Mutating an antibody Fv against Peptoniphilus homoserine dehydrogenase

The target is homoserine dehydrogenase from Peptoniphilus, possibly just one domain of it: MRIGIIGYGNVGKAFVKLLKIKNKYLETLGINPILTYVLDSKGGIYNSNGIDFDNVIISESLKSNELYDKKINFDFLMSNKDIDVLME

The starting binder is an antibody Fv with heavy and light variable domains: VH: QVQLKESGPGLVQPSQTLSLTCTVSGFSLTDHSVNWVRQATGRGLEWMGGVYLRSLTLYNSALKSRLTITRDTSKSQVFLKMHSLQSEDTATYYCARYGKFPGTDHYALDAWGQGTTVTVSS VL: DIQMTQSPASLSASLGETVTIECRASEDDDEPLAWYQQKPGKSPQLLIYNAKTLYTGVPSRFSGSGSGTQYSLKINSLQSEDVASYFCQHKSYEGMTFGGGTKLELK

Here is the predicted structure of the unmutated complex.
Amino acid sequence: MRIGIIGYGNVGKAFVKLLKIKNKYLETLGINPILTYVLDSKGGIYNSNGIDFDNVIISESLKSNELYDKKINFDFLMSNKDIDVLME
Amino acid sequence: QVQLKESGPGLVQPSQTLSLTCTVSGFSLTDHSVNWVRQATGRGLEWMGGVYLRSLTLYNSALKSRLTITRDTSKSQVFLKMHSLQSEDTATYYCARYGKFPGTDHYALDAWGQGTTVTVSS
Amino acid sequence: DIQMTQSPASLSASLGETVTIECRASEDDDEPLAWYQQKPGKSPQLLIYNAKTLYTGVPSRFSGSGSGTQYSLKINSLQSEDVASYFCQHKSYEGMTFGGGTKLELK
Repeated sequence: MRIGIIGYGNVGKAFVKLLKIKNKYLETLGINPILTYVLDSKGGIYNSNGIDFDNVIISESLKSNELYDKKINFDFLMSNKDIDVLME
Repeated sequence: QVQLKESGPGLVQPSQTLSLTCTVSGFSLTDHSVNWVRQATGRGLEWMGGVYLRSLTLYNSALKSRLTITRDTSKSQVFLKMHSLQSEDTATYYCARYGKFPGTDHYALDAWGQGTTVTVSS
Repeated sequence: DIQMTQSPASLSASLGETVTIECRASEDDDEPLAWYQQKPGKSPQLLIYNAKTLYTGVPSRFSGSGSGTQYSLKINSLQSEDVASYFCQHKSYEGMTFGGGTKLELK
């Protein structure tokens, strides 16, 4: 299951933390959560092989992450569409 | 003091696998990513790839099929392995830190090793 | 991947002259550009990041400008220690790309 997140405020951060905590449980259900996008209003992070949850969690803000790219915005996500589920 | 130092064999034979080590000090590999860049004699710089936080890797698409970059954070080491060496792989190989500037959200290759020269003999 | 076209490939200038090195990206992806200096026999060193911000310890005679697809490195009042090769560098979500380099020599 390929997941995109729009918005990395308190709710977005909490959701990524929850995915990490429940990852083992989801795997027992046959669900392999792969985080492919995390976006804010200006840009985001994208990796087709998945973004490590801890890589995103440790960032103070999304734009301070070393993999942040302004090209990775909502228009890019809609054009590339490497997701099954989009969370806001 | 931020320092990076490349080590490995100076001479390898064609079709063999290159193995290089970048040993770092003055920073933690849990905090900063390291990239490999090579330069053939009298030529430009070619980014090869990098290992980012939590072992996420990016590779130059031209090299991806034969290149593996890994790290051991407890040893402060980053490794490069490249298969199927040819004469055009003769170069100086650098490792460099992709560092964040305090008070900003900007990054650059702000610390470089001295480089190690690898010759692929024919 | 984004291609970086750097010009000129080589440049000769006299002490005290002002020189400009150009770098063009194949597309505009709103990512800033960095410049590196490589003195003969040495490793590259960072000069400028975010297109125009001088790295710590870089002399003020260096300046960067540009945005979008067109970027320039300018050296005012050329000094003998400025003899080097200069490289622009772009980063995207796919990785890094260097320009072909400019070799600067004294006349």

The site takes in target strand residues Ile45 and Tyr46, helical residues Asp54, Asn55, Ile58, Lys63 and Ser64, and loop residues including Asn47, Asp52 and the run from Asn65 to Ile72. Binder residues carry H: or L: for heavy or light chain, and target residues have no prefix. Numbering is sequential along each chain and follows no antibody scheme.

All structures and outcomes here are computed predictions that no experiment has checked. Each round is compared with the baseline, the best design so far. The first baseline is the starting Fv, which the model cannot place confidently on the target.

How does H:L58F, at a CDR-H2 leucine with no assignable contacts, change predicted affinity? It probably lowers it. The phenylalanine variant has no reliable pose either, so whether the larger ring is hard to accommodate remains a guess. The leucine stays.

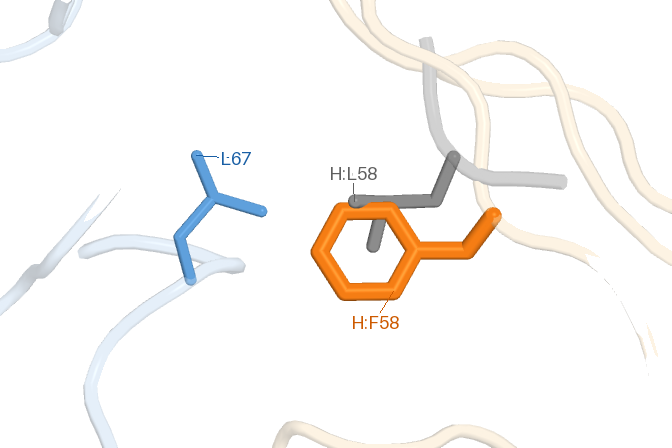
H:L58F near target Leu67, with the old side chain gray, the new one orange and target residues blue. These views use one predicted model apiece and draw its polar contacts as dashes; the discussion ignores those that don't recur across predictions.

What does H:S55N, at a CDR-H2 serine with no known partner, do to recognition of the target? Recognition is predicted to suffer, and the serine is kept. Asparagine replaces a small hydroxyl with a larger amide, but there is no dependable structure to explain the result.

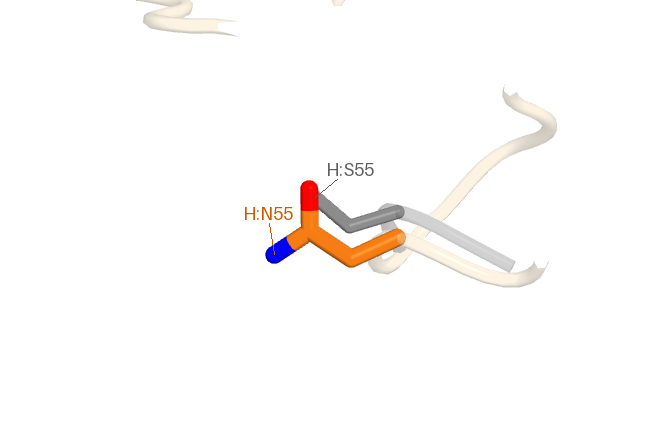
H:S55N, with no target residue close enough to be drawn.

Is H:Y107N, at a CDR-H3 tyrosine whose contacts are unknown, a gain, a loss or a wash? It is a predicted loss and is dropped. The pose stays uncertain, though giving up an aromatic ring plausibly removes useful packing surface.

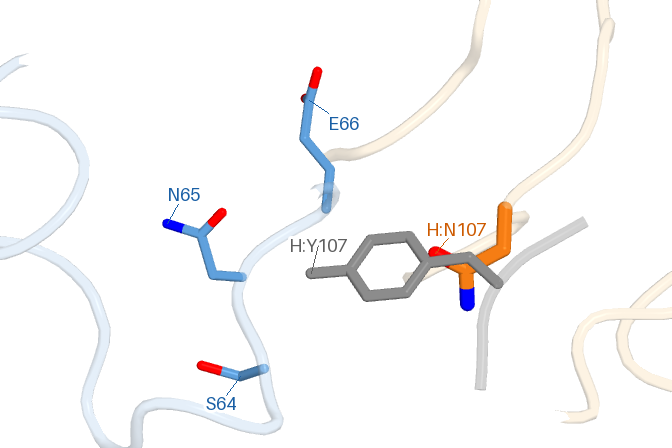
H:Y107N with target Ser64, Asn65 and Glu66.

How does expected affinity respond to L:E31I, at a CDR-L1 glutamate with no established contacts? It probably falls, so the baseline stands. Isoleucine puts a branched hydrocarbon in place of an acid, and the variant still cannot be placed with confidence.

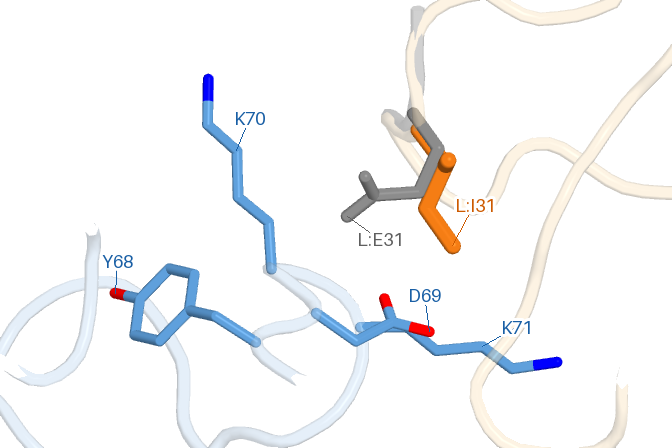
L:E31I with target Tyr68, Asp69, Lys70 and Lys71.

How is recognition affected by L:E31D, at that same glutamate? It looks essentially the same in the model, and glutamate is retained. Neither design has a trustworthy pose, but the two rounds together suggest that charge or polarity matters more here than exact length.

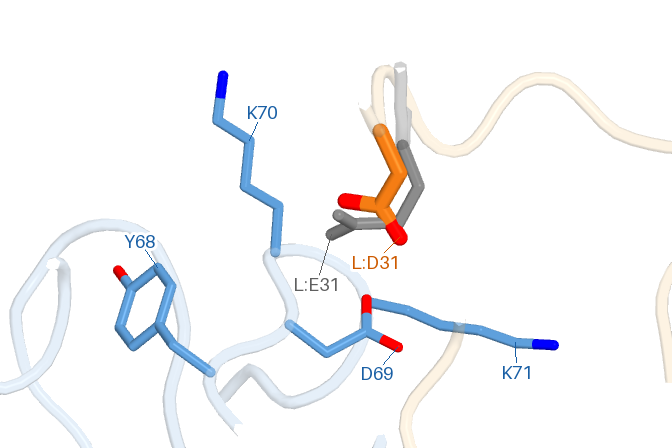
L:E31D with target Tyr68, Asp69, Lys70 and Lys71.

Is L:S92K, at a CDR-L3 serine with no identified partner, a gain, a loss or a wash? The prediction is a loss, and serine stays. Lysine adds both length and positive charge, and without a settled pose the two effects cannot be separated.

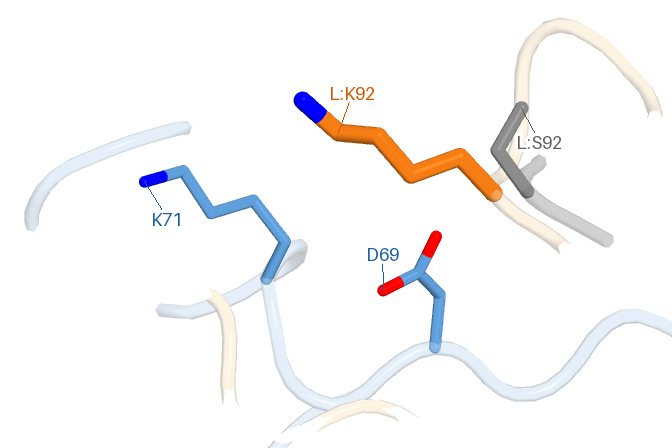
L:S92K with target Asp69 and Lys71.

What happens to modelled affinity with H:Y98R, at a CDR-H3 tyrosine whose contacts cannot yet be read? It probably drops, and the mutation is discarded. A flexible cation replaces a rigid ring, but the binder's position remains too uncertain to give a reason.

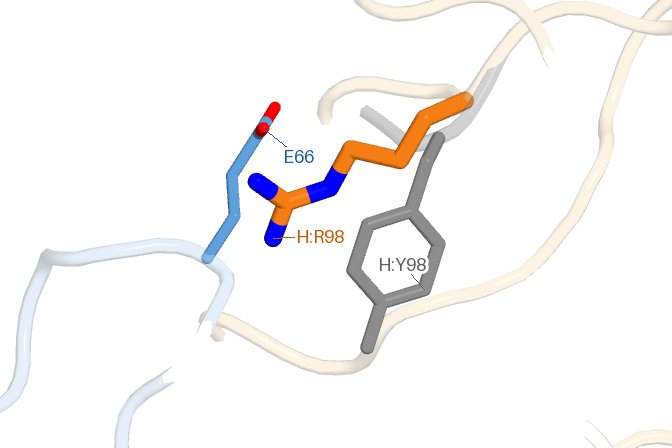
H:Y98R with target Glu66.

Does H:L56Y, at another CDR-H2 leucine without defined contacts, alter recognition? Predicted recognition is about the same, so the baseline is unchanged. The position seems to tolerate a larger aromatic side chain, although that is weak evidence while the pose is unresolved.

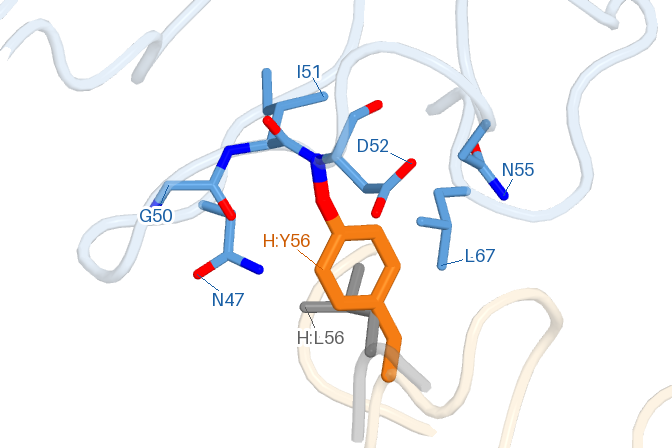
H:L56Y with target Asn47, Asp52, Asn55 and Leu67 among the residues drawn.

Is L:P32R, at a CDR-L1 proline with no assignable contacts, a gain, a loss or a wash? It is a predicted gain and becomes the baseline. The Fv now takes a confident pose, in which L:Arg32 forms a salt bridge with Asp69 while lying near the like-charged Lys71. The attraction presumably outweighs the repulsion, and removing proline may also free the loop's backbone.

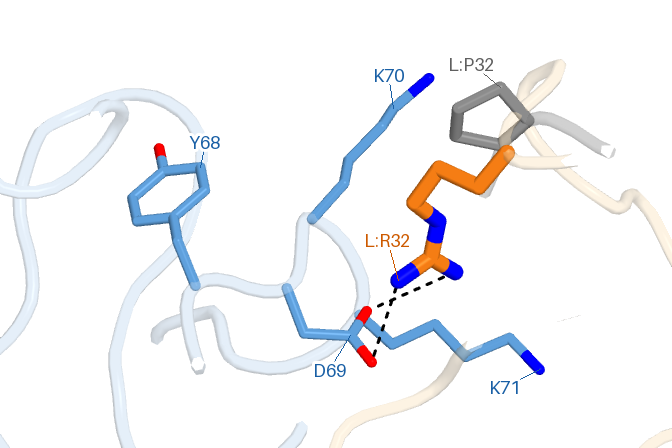
L:P32R with target Tyr68, Asp69, Lys70 and Lys71.

How do H:L58F, H:Y107R and L:D28Q together change predicted affinity? In the baseline, H:Leu58 grazes Asn47 and Leu67, and L:Asp28 in CDR-L1 just reaches Lys71. H:Tyr107 hydrogen-bonds to the Ser64 backbone and packs against Asn65 and Glu66.

They probably lower it sharply, and all three are dropped. The model can no longer place the binder. H:Tyr107 had the most contact to lose, which makes it a suspect, but this round cannot single out any mutation.

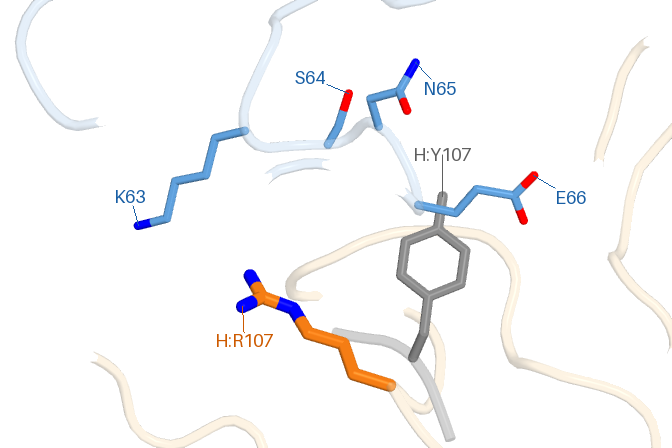
H:Y107R, with the variant laid onto the earlier design's pose, beside target Lys63, Ser64, Asn65 and Glu66.

What is the effect on recognition of H:D105E, at a CDR-H3 aspartate that rests against Lys63 and Ser64? Recognition is expected to suffer, so aspartate stays. The pose becomes uncertain even though the charge is preserved, suggesting that one extra methylene spoils a close fit.

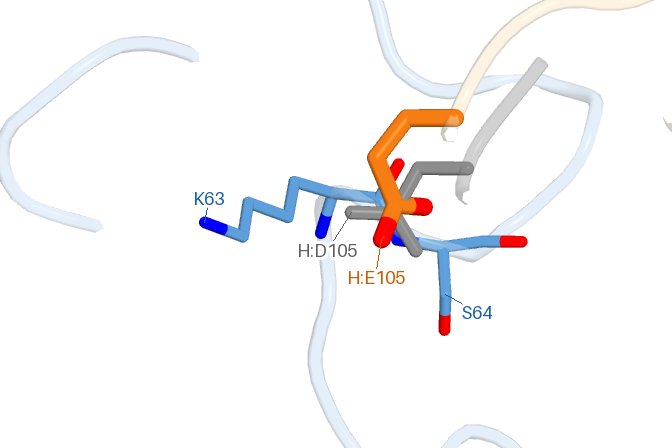
H:D105E with target Lys63 and Ser64.

Is H:Y52Q, at a CDR-H2 tyrosine that packs against Glu66 and Leu67, a gain, a loss or a wash? It is a predicted wash and is not carried forward. Glutamine keeps only the Leu67 contact. H:Leu53 also loses its backbone hydrogen bond to Glu66, and L:Tyr93 its packing against Tyr46. The contacts do not explain why this costs so little, but the ring appears dispensable.

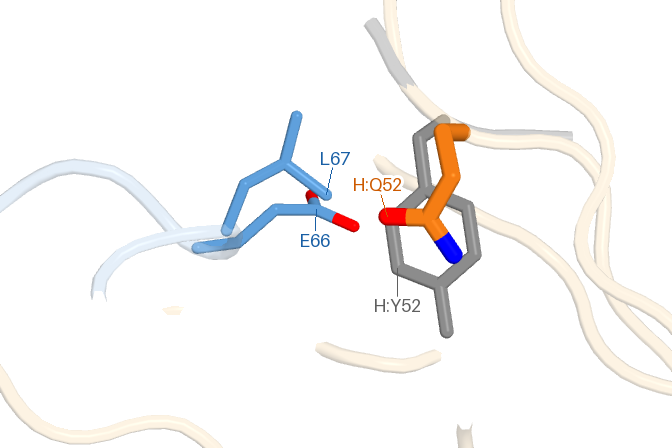
H:Y52Q with target Glu66 and Leu67.

How does L:Y93N change expected affinity? This CDR-L3 tyrosine lies against Tyr46, Asp69, Ile72 and Phe76, and makes a backbone hydrogen bond to Asp69.

It probably raises it greatly, giving a new baseline. Asparagine gives up Phe76, keeps the other contacts and adds a hydrogen bond to the Tyr46 backbone. A short amide suits a strand backbone with a free polar group, and may let the whole Fv sit differently. Consistent with that, H:Leu53 now packs against Ile58 and Glu66 and H:Arg54 reaches Ile58, while H:Tyr52 leaves Leu67.

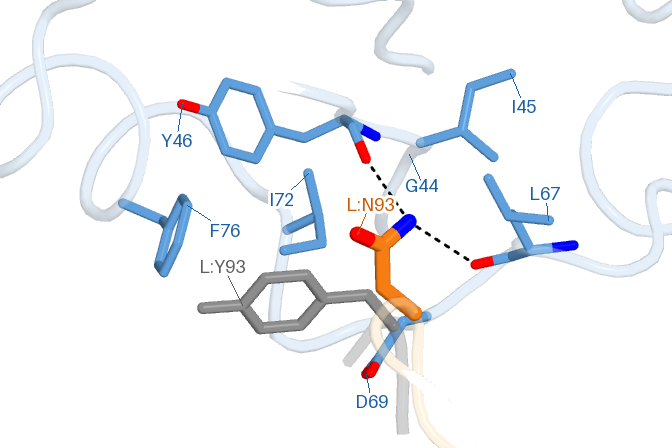
L:Y93N with target Ile45, Tyr46, Asp69, Ile72 and Phe76 among the residues drawn.

What do H:R54K, H:G99N and L:M96H jointly do to recognition? H:Arg54 in CDR-H2 lies along Asp54, Asn55 and Ile58. Neither H:Gly99 in CDR-H3 nor L:Met96 in CDR-L3 touches the target consistently.

Recognition is predicted to improve, and all three join the baseline. Lysine keeps arginine's partners and its positive charge beside an acidic stretch, while the other two positions still make no lasting contact. The contacts therefore leave the gain unexplained. Changes in loop shape might contribute, but no single mutation can take the credit.

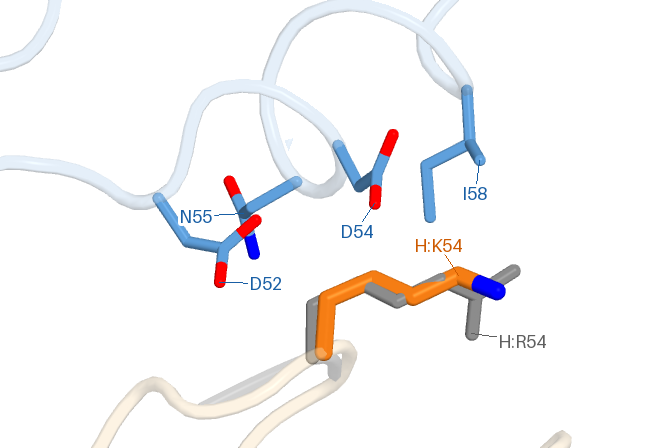
H:R54K with target Asp52, Asp54, Asn55 and Ile58.

Is the combination of H:K54P, H:D105Y and H:Y107K a gain, a loss or a wash? H:Lys54 packs against Asp54, Asn55 and Ile58, and H:Asp105 against Lys63 and Ser64. H:Tyr107 hydrogen-bonds to the Ser64 backbone and leans on Glu66.

It is a large predicted loss, and the baseline stands. No reliable pose remains. Proline removes reach and charge, tyrosine adds bulk where even glutamate fared poorly, and lysine replaces a ring and its hydroxyl. Any or all could be responsible.

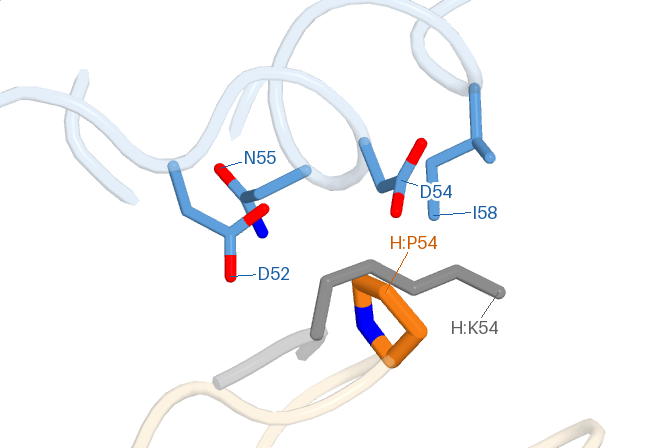
H:K54P with target Asp52, Asp54, Asn55 and Ile58.

How does modelled affinity change with H:Y52D, at the tyrosine that now packs only against Glu66? It probably falls steeply, so tyrosine is kept. The binder's placement becomes uncertain. Since neutral glutamine was tolerated on an earlier baseline, the likely problem is a negative charge beside Glu66, perhaps compounded by aspartate's short reach.

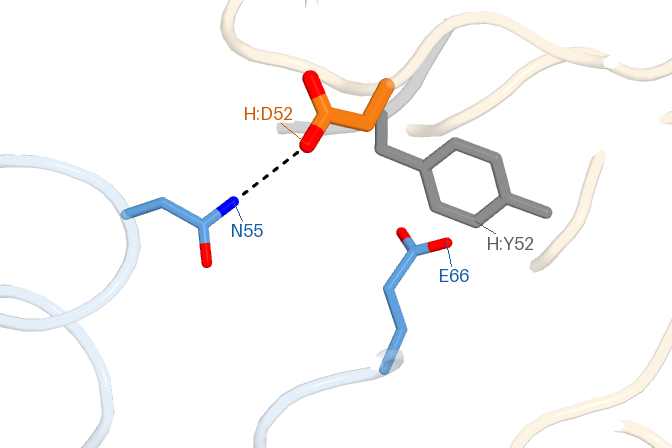
H:Y52D with target Asn55 and Glu66.

How does H:S55N affect recognition on this baseline, where the serine just brushes Asp52? Predicted recognition improves, and the mutation is carried forward. Asparagine makes the same faint contact, and H:Tyr98 stops packing against Glu66, so the contacts offer no clear reason. The same mutation was unfavorable in the starting Fv, which suggests that its value depends on the surrounding design.

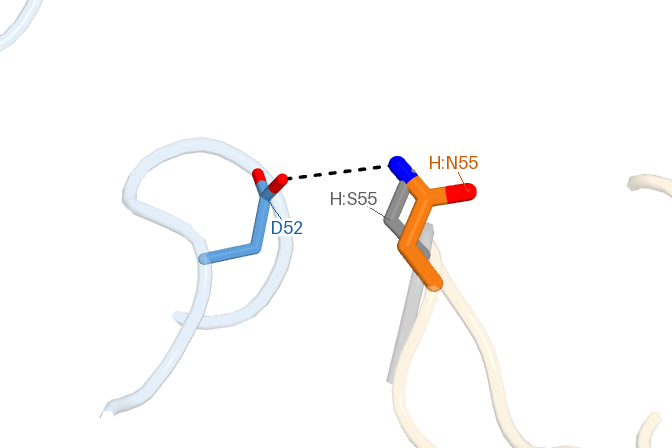
H:S55N with target Asp52.

Is H:D105Q, at the aspartate still resting against Lys63 and Ser64, a gain, a loss or a wash? The model predicts a large loss, and aspartate stays. The pose is again uncertain. Glutamine is longer, like glutamate, and also lacks a negative charge beside Lys63. Both size and charge may matter, though the two substitutions were made on different baselines.

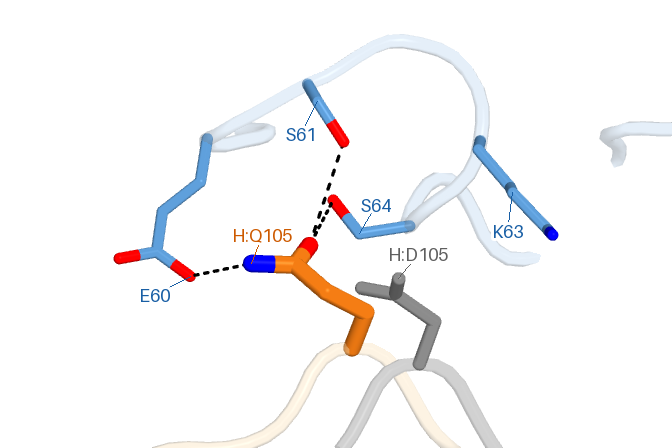
H:D105Q with target Glu60, Ser61, Lys63 and Ser64.

The best design carries H:R54K, H:S55N, H:G99N, L:P32R, L:Y93N and L:M96H. It has a confident modelled interface and is predicted to bind far better than the start. Its sequence is: VH: QVQLKESGPGLVQPSQTLSLTCTVSGFSLTDHSVNWVRQATGRGLEWMGGVYLKNLTLYNSALKSRLTITRDTSKSQVFLKMHSLQSEDTATYYCARYNKFPGTDHYALDAWGQGTTVTVSS VL: DIQMTQSPASLSASLGETVTIECRASEDDDERLAWYQQKPGKSPQLLIYNAKTLYTGVPSRFSGSGSGTQYSLKINSLQSEDVASYFCQHKSNEGHTFGGGTKLELK

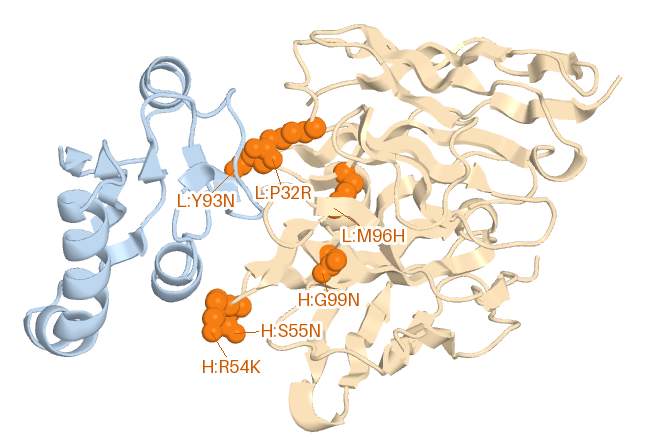
The whole final complex, with the target pale blue, the binder pale orange and the side chains that differ from the start shown as orange spheres.

The predictions favor a binder that surrounds the target loop around Glu66 with hydrogen bonds and packing. H:Ser33 hydrogen-bonds to Glu66, H:Leu53 does so through a backbone bond, and L:Lys91 reaches the Glu66 backbone. H:Tyr52 packs against that glutamate, and the hydrophobic H:Leu56 and H:Leu58 cover Leu67. In CDR-H3, the model prefers a short acid at H:105 against Lys63 and Ser64, and tyrosine at H:107 bonded to the Ser64 backbone.

On one flank, H:Leu53 meets Asn55 and Ile58, while the long, positive H:Lys54 lies along Asp52, Asp54, Asn55 and Ile58. On the other, the clearest preference is for asparagine over tyrosine at L:93, where it bonds to the Tyr46 backbone and sits against Asp69 and Ile72. Acidic L:Asp28 and L:Glu94 form salt bridges with Lys70 and Lys71 respectively, although L:Glu94 also lies near the like-charged Asp69. Arginine at L:32 is favored over proline, but its early salt bridge to Asp69 is not among the final contacts.

The predictions argue against aspartate at H:52, longer side chains at H:105 and, less firmly, replacing H:Tyr107. Phenylalanine at H:58, arginine at H:98, isoleucine at L:31 and lysine at L:92 also look unfavorable. Those four were tested singly only before there was a confident pose, and H:S55N shows that such early verdicts can reverse.